# Substitutions in a minibinder against the VgrG3-like C-terminal domain

The target was the type VI secretion system spike protein VgrG3-like C-terminal domain-containing protein from Enterobacteriaceae.

Target sequence: MQFDKLVAHTLSETNVDIRYHSHTLNDVVWSTAVQHDHLNNMVINAIKTVGGDVSESKEYDRKLITAIYDGRGRKNDDGNLTYLSKNSKKVQDGVSGRFISEKKEALGRLKDESDY

Starting binder: SLALEIIDILALKTQKITNKLLAFQDKVDDDGGNDDADRIYHRVMGFLDGIAAGLRRMRYRVLRQ

Backbone model:
């Protein structure tokens, strides 16, 4: 439900169709939709950072997963998380740790995923 | 599929609980902090993170079948 809407939103804004990418990238986008709903710009902004989809490759997906999590965990110049800047420092630190852990898990899964 | 729909429902409910815990901890911190509340927050957040990770793994397995 949220995943399908985020995939459609991403396609309309970037011309990148997540459905034709790795299972791992699909899971990362699903997780992003669950945590931030389907209207968030985190996937779209990450695509703008890594560039358009020149190929549906594992290397592109690795870059995109990295950019998604780096964007979710991005800090402002004041050291506060961009998307949780009004939350307490203790809350921000916990959420930041979660993003680091999920990134490592996702990149590990992508490395082990068979070619598709 | 029904399995994916159940997983989506559970993931969304888990995220709602997580968001409520974050908001509660914000209030504790705004009131000057509380060591007992901090310990409970970290334990419950760890549990919720474990559930979310388990749901991601189950979804991955369903999609690869």
């Amino acid at each position: 439900m949220q995943f399908d809407k985020l995939v459609a939103h991403t396609l309309s804004e970037t011309n990148v169709d997540i459905r034709y990418h790795s299972h791992t990238l699909n899971d990362v986008v699903w997780s992003t939709a669950v945590q931030h709903d389907h209207l968030n710009n985190m996937v779209i902004n990450a695509i703008k950072t890594v560039g358009g989809d020149v190929s549906e490759s594992k290397e592109y997906d690795r870059k995109l997963i990295t950019a998604i999590y780096d964007g979710r965990g991005r800090k402002n110049d004041d050291g506060n998380l961009t998307y949780l800047s009004k939350n307490s420092k203790k809350v921000q630190d916990g959420v930041s740790g979660r993003f680091i852990s999920e990134k490592k898990e996702a990149l590990g899964r992508l490395k082990d995923e068979s070619d598709y | 599929s029904l399995a994916l729909e159940i997983i989506d429902i559970l993931a969304l409910k888990t995220q709602k609980i997580t968001n409520k815990l974050l908001a509660f901890q914000d209030k504790v911190d705004d009131d000057g902090g509380n060591d007992d509340a901090d310990r409970i927050y970290h334990r419950v957040m760890g549990f919720l993170d474990g559930i979310a990770a388990g749901l991601r793994r189950m979804r991955y397995r369903v999609l690869r079948q």

All structures and binding effects here are model predictions, and experiments might show something different.

## Design 1: p.Arg56Glu

Reversing the charge in binder helix 2 with p.Arg56Glu left predicted affinity about the same. Arginine had formed salt bridges with target Glu102 and Glu105 while lying near the like-charged Arg98. Glutamate paired with target Arg109 but lay near Asp27, and both side chains touched Trp30. This mixed patch seemed to offer either charge a partner and a penalty. The starting binder remained the current lead.

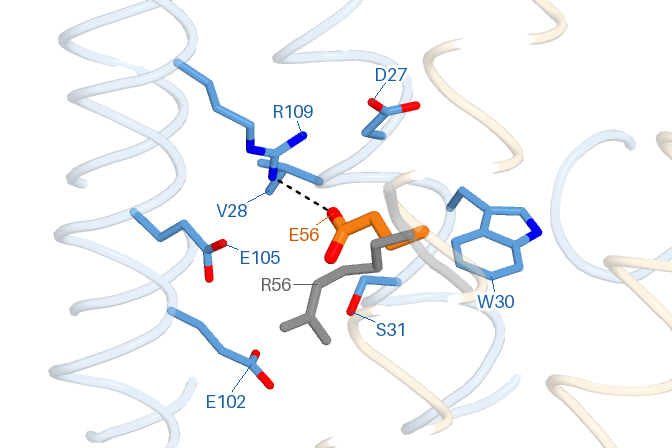
Binder p.Arg56Glu beside target Asp27, Trp30, Glu102, Glu105 and Arg109, with the old side chain gray, the new one orange and target residues blue. Here and below, any dashes link polar atoms that lie close in one sampled model; the description keeps to bonds found in a majority of the models.

## Design 2: p.Tyr41Asp

The helix 2 substitution p.Tyr41Asp ranked lower and was dropped. Tyrosine had only grazed target Val91, yet with aspartate the binder could not be placed reliably. So faint a contact hardly explained the loss, though the ring may have supported the binder's own fold.

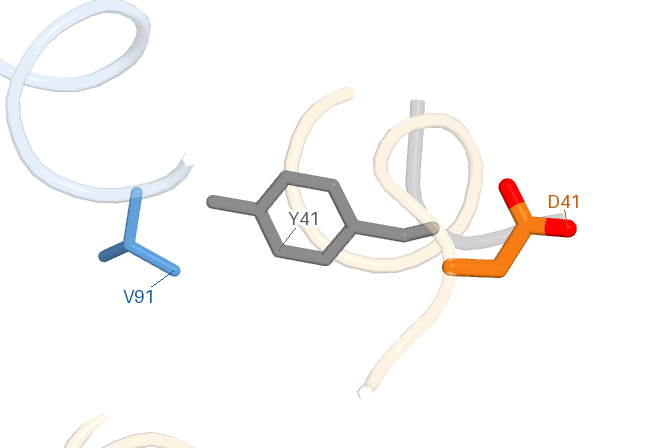
Binder p.Tyr41Asp near target Val91.

## Design 3: p.Asp38Asn

With p.Asp38Asn, also in helix 2, the ranking hardly moved. Aspartate had formed a salt bridge with target Lys90, which the neutral amide merely brushed. That ion pair apparently contributed little, and the current lead kept Asp38.

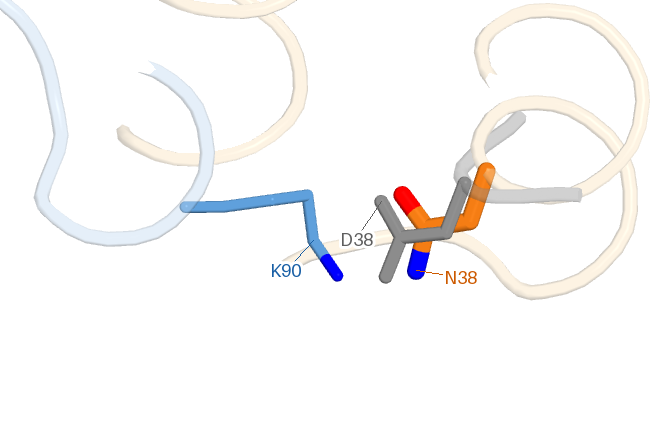
Binder p.Asp38Asn beside target Lys90.

## Design 4: p.Leu22Phe

Predicted affinity increased with p.Leu22Phe in helix 1. Like leucine, phenylalanine rested on target Val91 and Val95, but its larger ring probably covered this hydrophobic surface better. Elsewhere, binder Gln25 replaced Asp29 in packing against target Lys90, and binder Arg56 lost its salt bridge to Glu105. This design became the current lead.

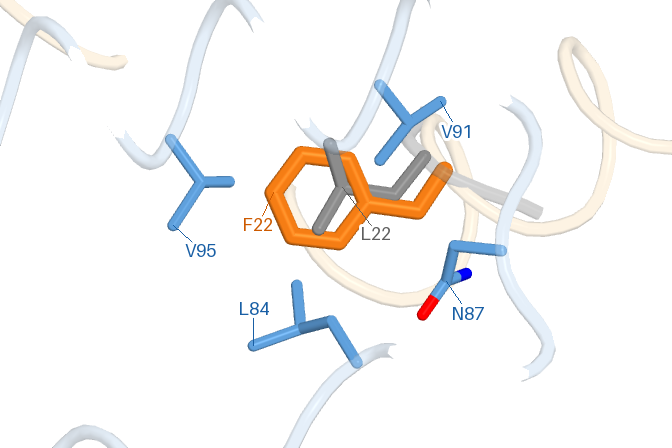
Binder p.Leu22Phe with target Leu84, Asn87, Val91 and Val95.

## Design 5: p.Arg59Lys

The helix 2 substitution p.Arg59Lys was expected to reduce affinity and was not kept. Both side chains lay against target Trp30, but only arginine formed a salt bridge with Asp27. Binder Arg56 regained its pairing with target Glu105, without making up the difference. Positive charge alone seemed insufficient, perhaps because lysine lacks the reach and flat face of the guanidinium group.

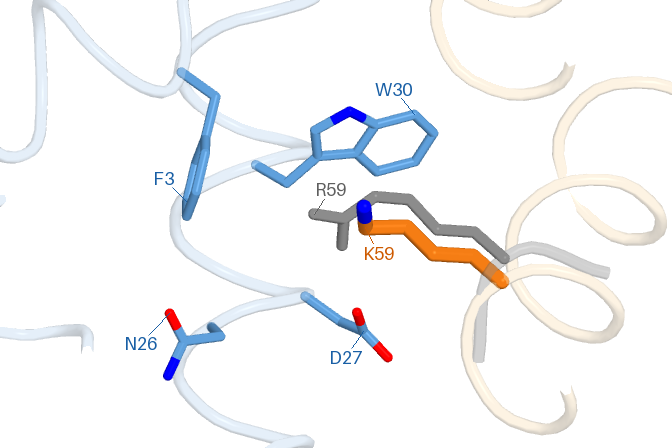
Binder p.Arg59Lys beside target Asp27 and Trp30.

## Design 6: p.Arg56Met

The p.Arg56Met design ranked level with the current lead, which was retained. Methionine gave up the salt bridge to target Glu102, removed the like-charge approach to Arg98, and nestled against Asp27, Val28 and Trp30. Binder Gln25 also slipped off target Lys90. Extra packing and less repulsion plausibly balanced these losses.

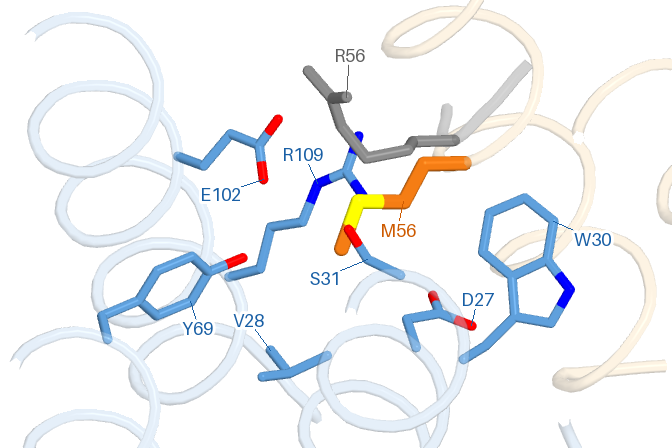
Binder p.Arg56Met among target Asp27, Val28, Trp30 and Glu102.

## Design 7: p.Arg59Tyr

Introducing p.Arg59Tyr decreased predicted affinity. The ring kept contact with target Trp30 but could not replace the salt bridge to Asp27, and a new hydrogen bond from binder Arg64 to target His23 did not compensate. As with lysine, touching Trp30 appeared to be only part of the job. Arg59 stayed.

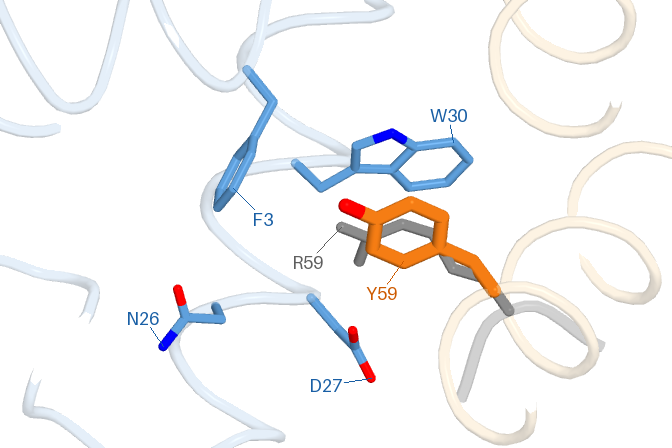
Binder p.Arg59Tyr beside target Asp27 and Trp30.

## Design 8: p.Arg57Glu

Predicted affinity was essentially unchanged by p.Arg57Glu in helix 2. The side chain swapped a salt bridge with target Glu105 for one with Arg109. Meanwhile, binder Arg56 took over Glu105 and binder Leu63 touched target His23. The exchange looked roughly even, and the substitution was not carried forward.

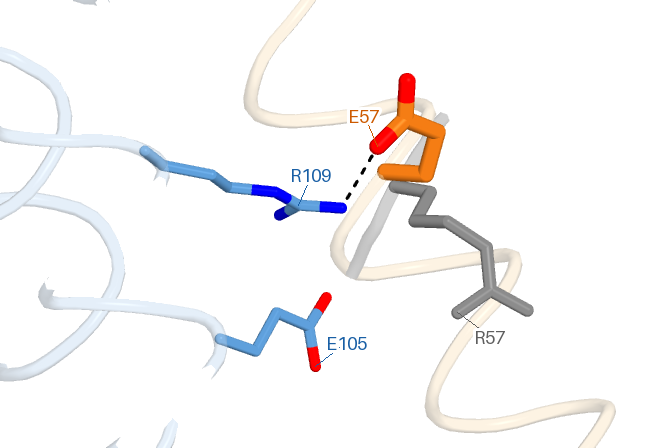
Binder p.Arg57Glu with target Glu105 and Arg109.

## Design 9: p.Arg56Trp

The bulky substitution p.Arg56Trp ranked neither clearly higher nor lower, so the current lead stood. Tryptophan lost the salt bridge to target Glu102, but hydrogen-bonded to the Asp27 backbone and spread across Asp27, Trp30, Glu102, Glu105 and Ala106. Burying acidic groups may have offset the broader packing. Position 56 had now tolerated acidic, aliphatic and aromatic replacements.

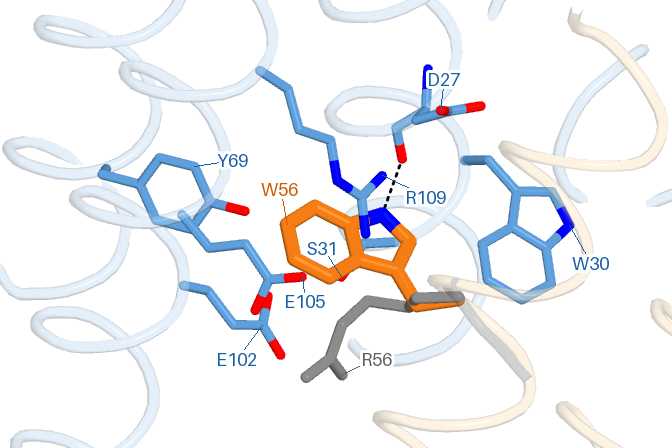
Binder p.Arg56Trp among target Asp27, Trp30, Glu102 and Glu105.

## Design 10: p.Gln15Leu

In helix 1, p.Gln15Leu ranked lower and was set aside. Glutamine had lain against target Val34 and Gln35, whereas the leucine variant had no dependable binding mode. A slender side chain with a polar tip may suit this partly polar spot better than a branched hydrocarbon, although the contacts could not establish that.

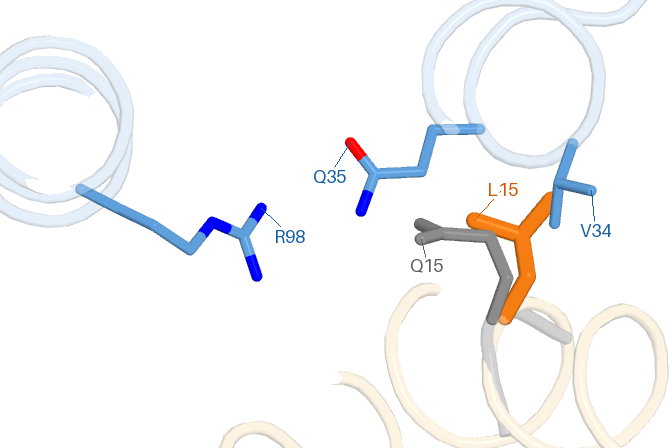
Binder p.Gln15Leu beside target Val34 and Gln35.

## Design 11: p.Asp26Ser

The helix 1 substitution p.Asp26Ser was expected to enhance affinity and became part of the current lead. Serine kept the hydrogen bonds to target Asn87 and the Ser88 backbone, and traded a further hydrogen bond to Ser88 for packing against it.

Binder Phe22 now reached target Leu84, and its backbone hydrogen-bonded to Asn87. Binder Asp29 displaced Gln25 against target Lys90, while binder Arg56 lost its pairing with Glu102. A smaller, uncharged side chain probably let the helix settle closer to the target loop.

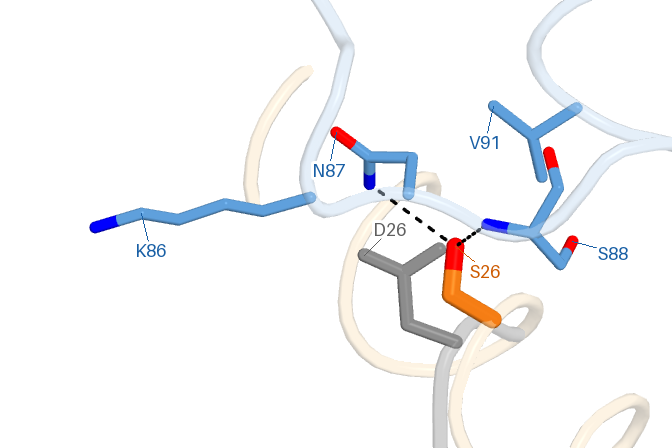
Binder p.Asp26Ser beside target Asn87 and Ser88.

## Design 12: p.Phe22Arg

The p.Phe22Arg design ranked about equal to the current lead, which kept phenylalanine. Arginine preserved the backbone hydrogen bond to target Asn87 and the packing on Val91 and Val95, but lost Leu84. Both it and binder Arg56 lay near the positive target Arg98. Its long aliphatic stem may have stood in for the ring, suggesting that coverage of the valines mattered more than aromaticity.

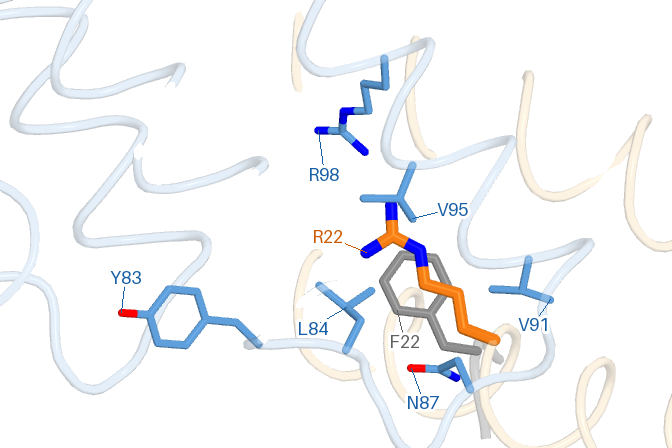
Binder p.Phe22Arg with target Leu84, Asn87, Val91, Val95 and Arg98.

## Design 13: p.Arg59Asn

Predicted affinity decreased sharply with p.Arg59Asn, which was discarded. Arginine had engaged both target Asp27 and Trp30, and with asparagine no trustworthy pose emerged. The short, neutral amide probably served neither partner, which would explain why it fared worse than lysine or tyrosine.

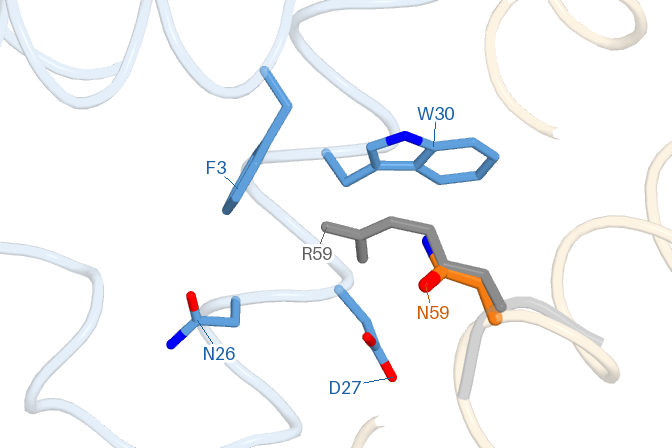
Binder p.Arg59Asn, laid onto the earlier design's pose, near target Asp27 and Trp30.

## Design 14: p.Arg64Lys

Near the end of helix 2, p.Arg64Lys made no appreciable difference to predicted affinity. In the current lead, arginine touched target His23 and hydrogen-bonded to it, whereas lysine found no consistent partner. Arginine's contacts therefore seemed dispensable, but lysine offered no gain and was not adopted.

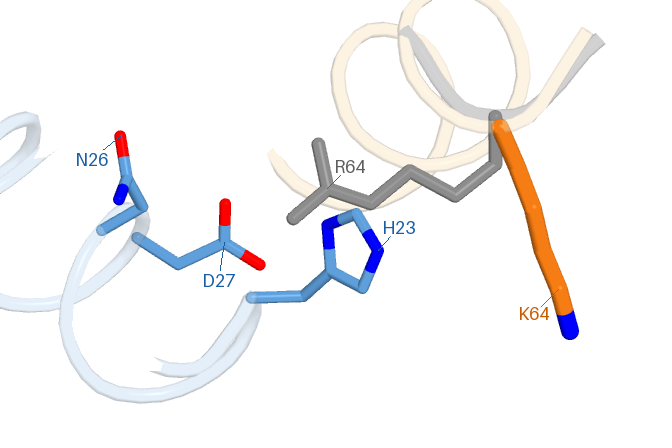
Binder p.Arg64Lys near target His23.

## Design 15: p.Arg64Tyr

With p.Arg64Tyr, the design ranked higher and became the current lead. Tyrosine lay against target His23 without the hydrogen bond, and a rigid ring may have made a better partner for histidine than either flexible, basic side chain.

The salt bridge to target Asp27 also passed from binder Arg59 to Arg56, which now packed against that residue. The gain could have come from either effect, and Asp27 evidently did not have to pair with Arg59.

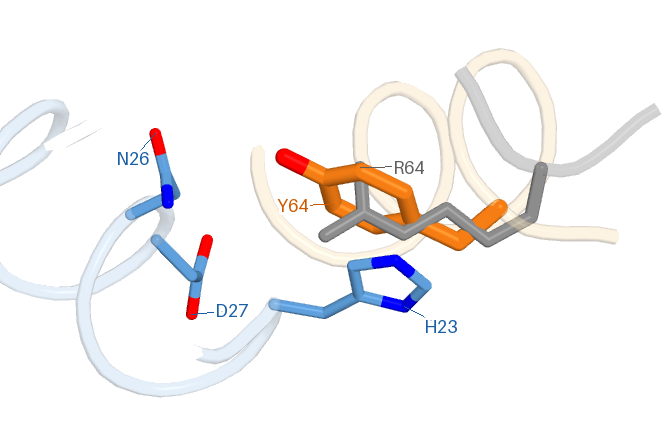
Binder p.Arg64Tyr with target His23, Asn26 and Asp27.

## Design 16: p.Asp8Lys

The helix 1 charge reversal p.Asp8Lys ranked far lower and was rejected. Aspartate had touched target Met1 and hydrogen-bonded to Trp30, while the lysine variant could not be positioned with confidence. Lysine cannot accept a hydrogen bond from the indole NH, so the substitution may have removed an anchor.

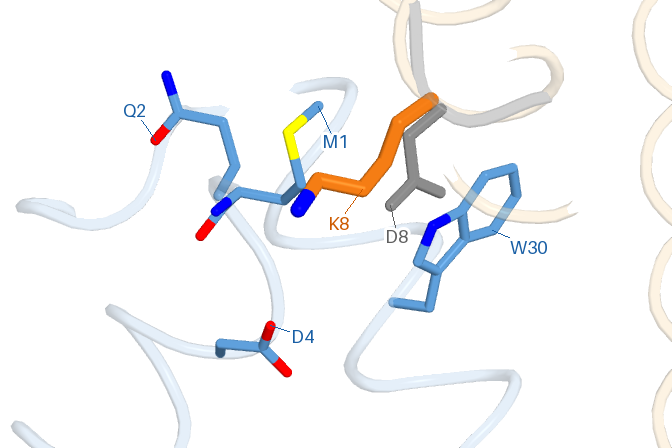
Binder p.Asp8Lys, laid onto the earlier design's pose, near target Met1 and Trp30.

## Design 17: p.Ala11Gln

One turn along helix 1, p.Ala11Gln was expected to reduce affinity, and alanine was retained. Both residues contacted target Trp30 and Val34, so the contacts alone did not explain the drop. A larger, polar side chain may have crowded a hydrophobic spot that suited a methyl group.

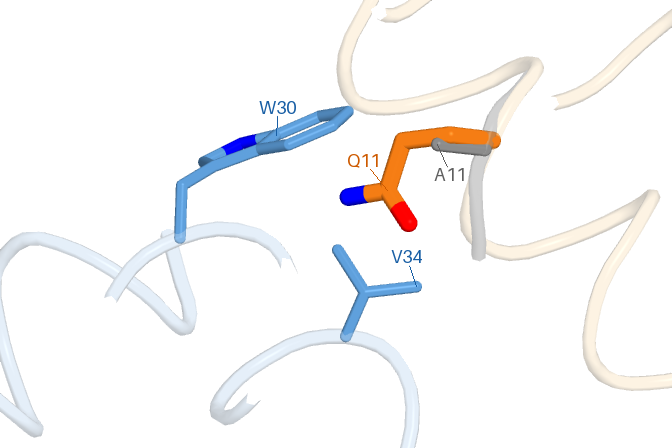
Binder p.Ala11Gln against target Trp30 and Val34.

## The final binder and what the target wants

The best design overall was design 15, carrying p.Leu22Phe, p.Asp26Ser and p.Arg64Tyr. It ranked far higher than the starting binder, and its interface was predicted with confidence.

Final binder: SLALEIIDILALKTQKITNKLFAFQSKVDDDGGNDDADRIYHRVMGFLDGIAAGLRRMRYRVLYQ

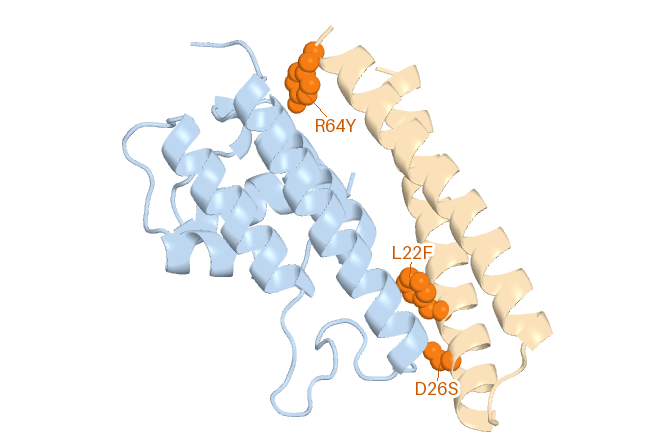
The whole final complex, with the target pale blue, the binder pale orange and the side chains that differ from the start as orange spheres.

Around target Trp30, Val34 and Gln35, the predictions favored a hydrogen-bond acceptor at binder position 8, a small alanine at 11 and glutamine at 15. They also favored arginine at 59, which stayed against Trp30 even after giving up its salt bridge. Target Asp27 always had an arginine partner in the leading designs.

Target Val91 and Val95 appeared to want a large side chain with ample nonpolar surface at binder position 22, such as phenylalanine. The Asn87–Ser88 loop was better served by a small, neutral hydrogen-bonding residue at 26, and His23 by an aromatic ring at 64.

The charged contacts at binder positions 38, 56 and 57 tolerated change without rewarding it, although they were tested before Arg56 paired with target Asp27. The predictions argued against lysine at 8, glutamine at 11, leucine at 15, aspartate at 41, and lysine, tyrosine or especially asparagine at 59.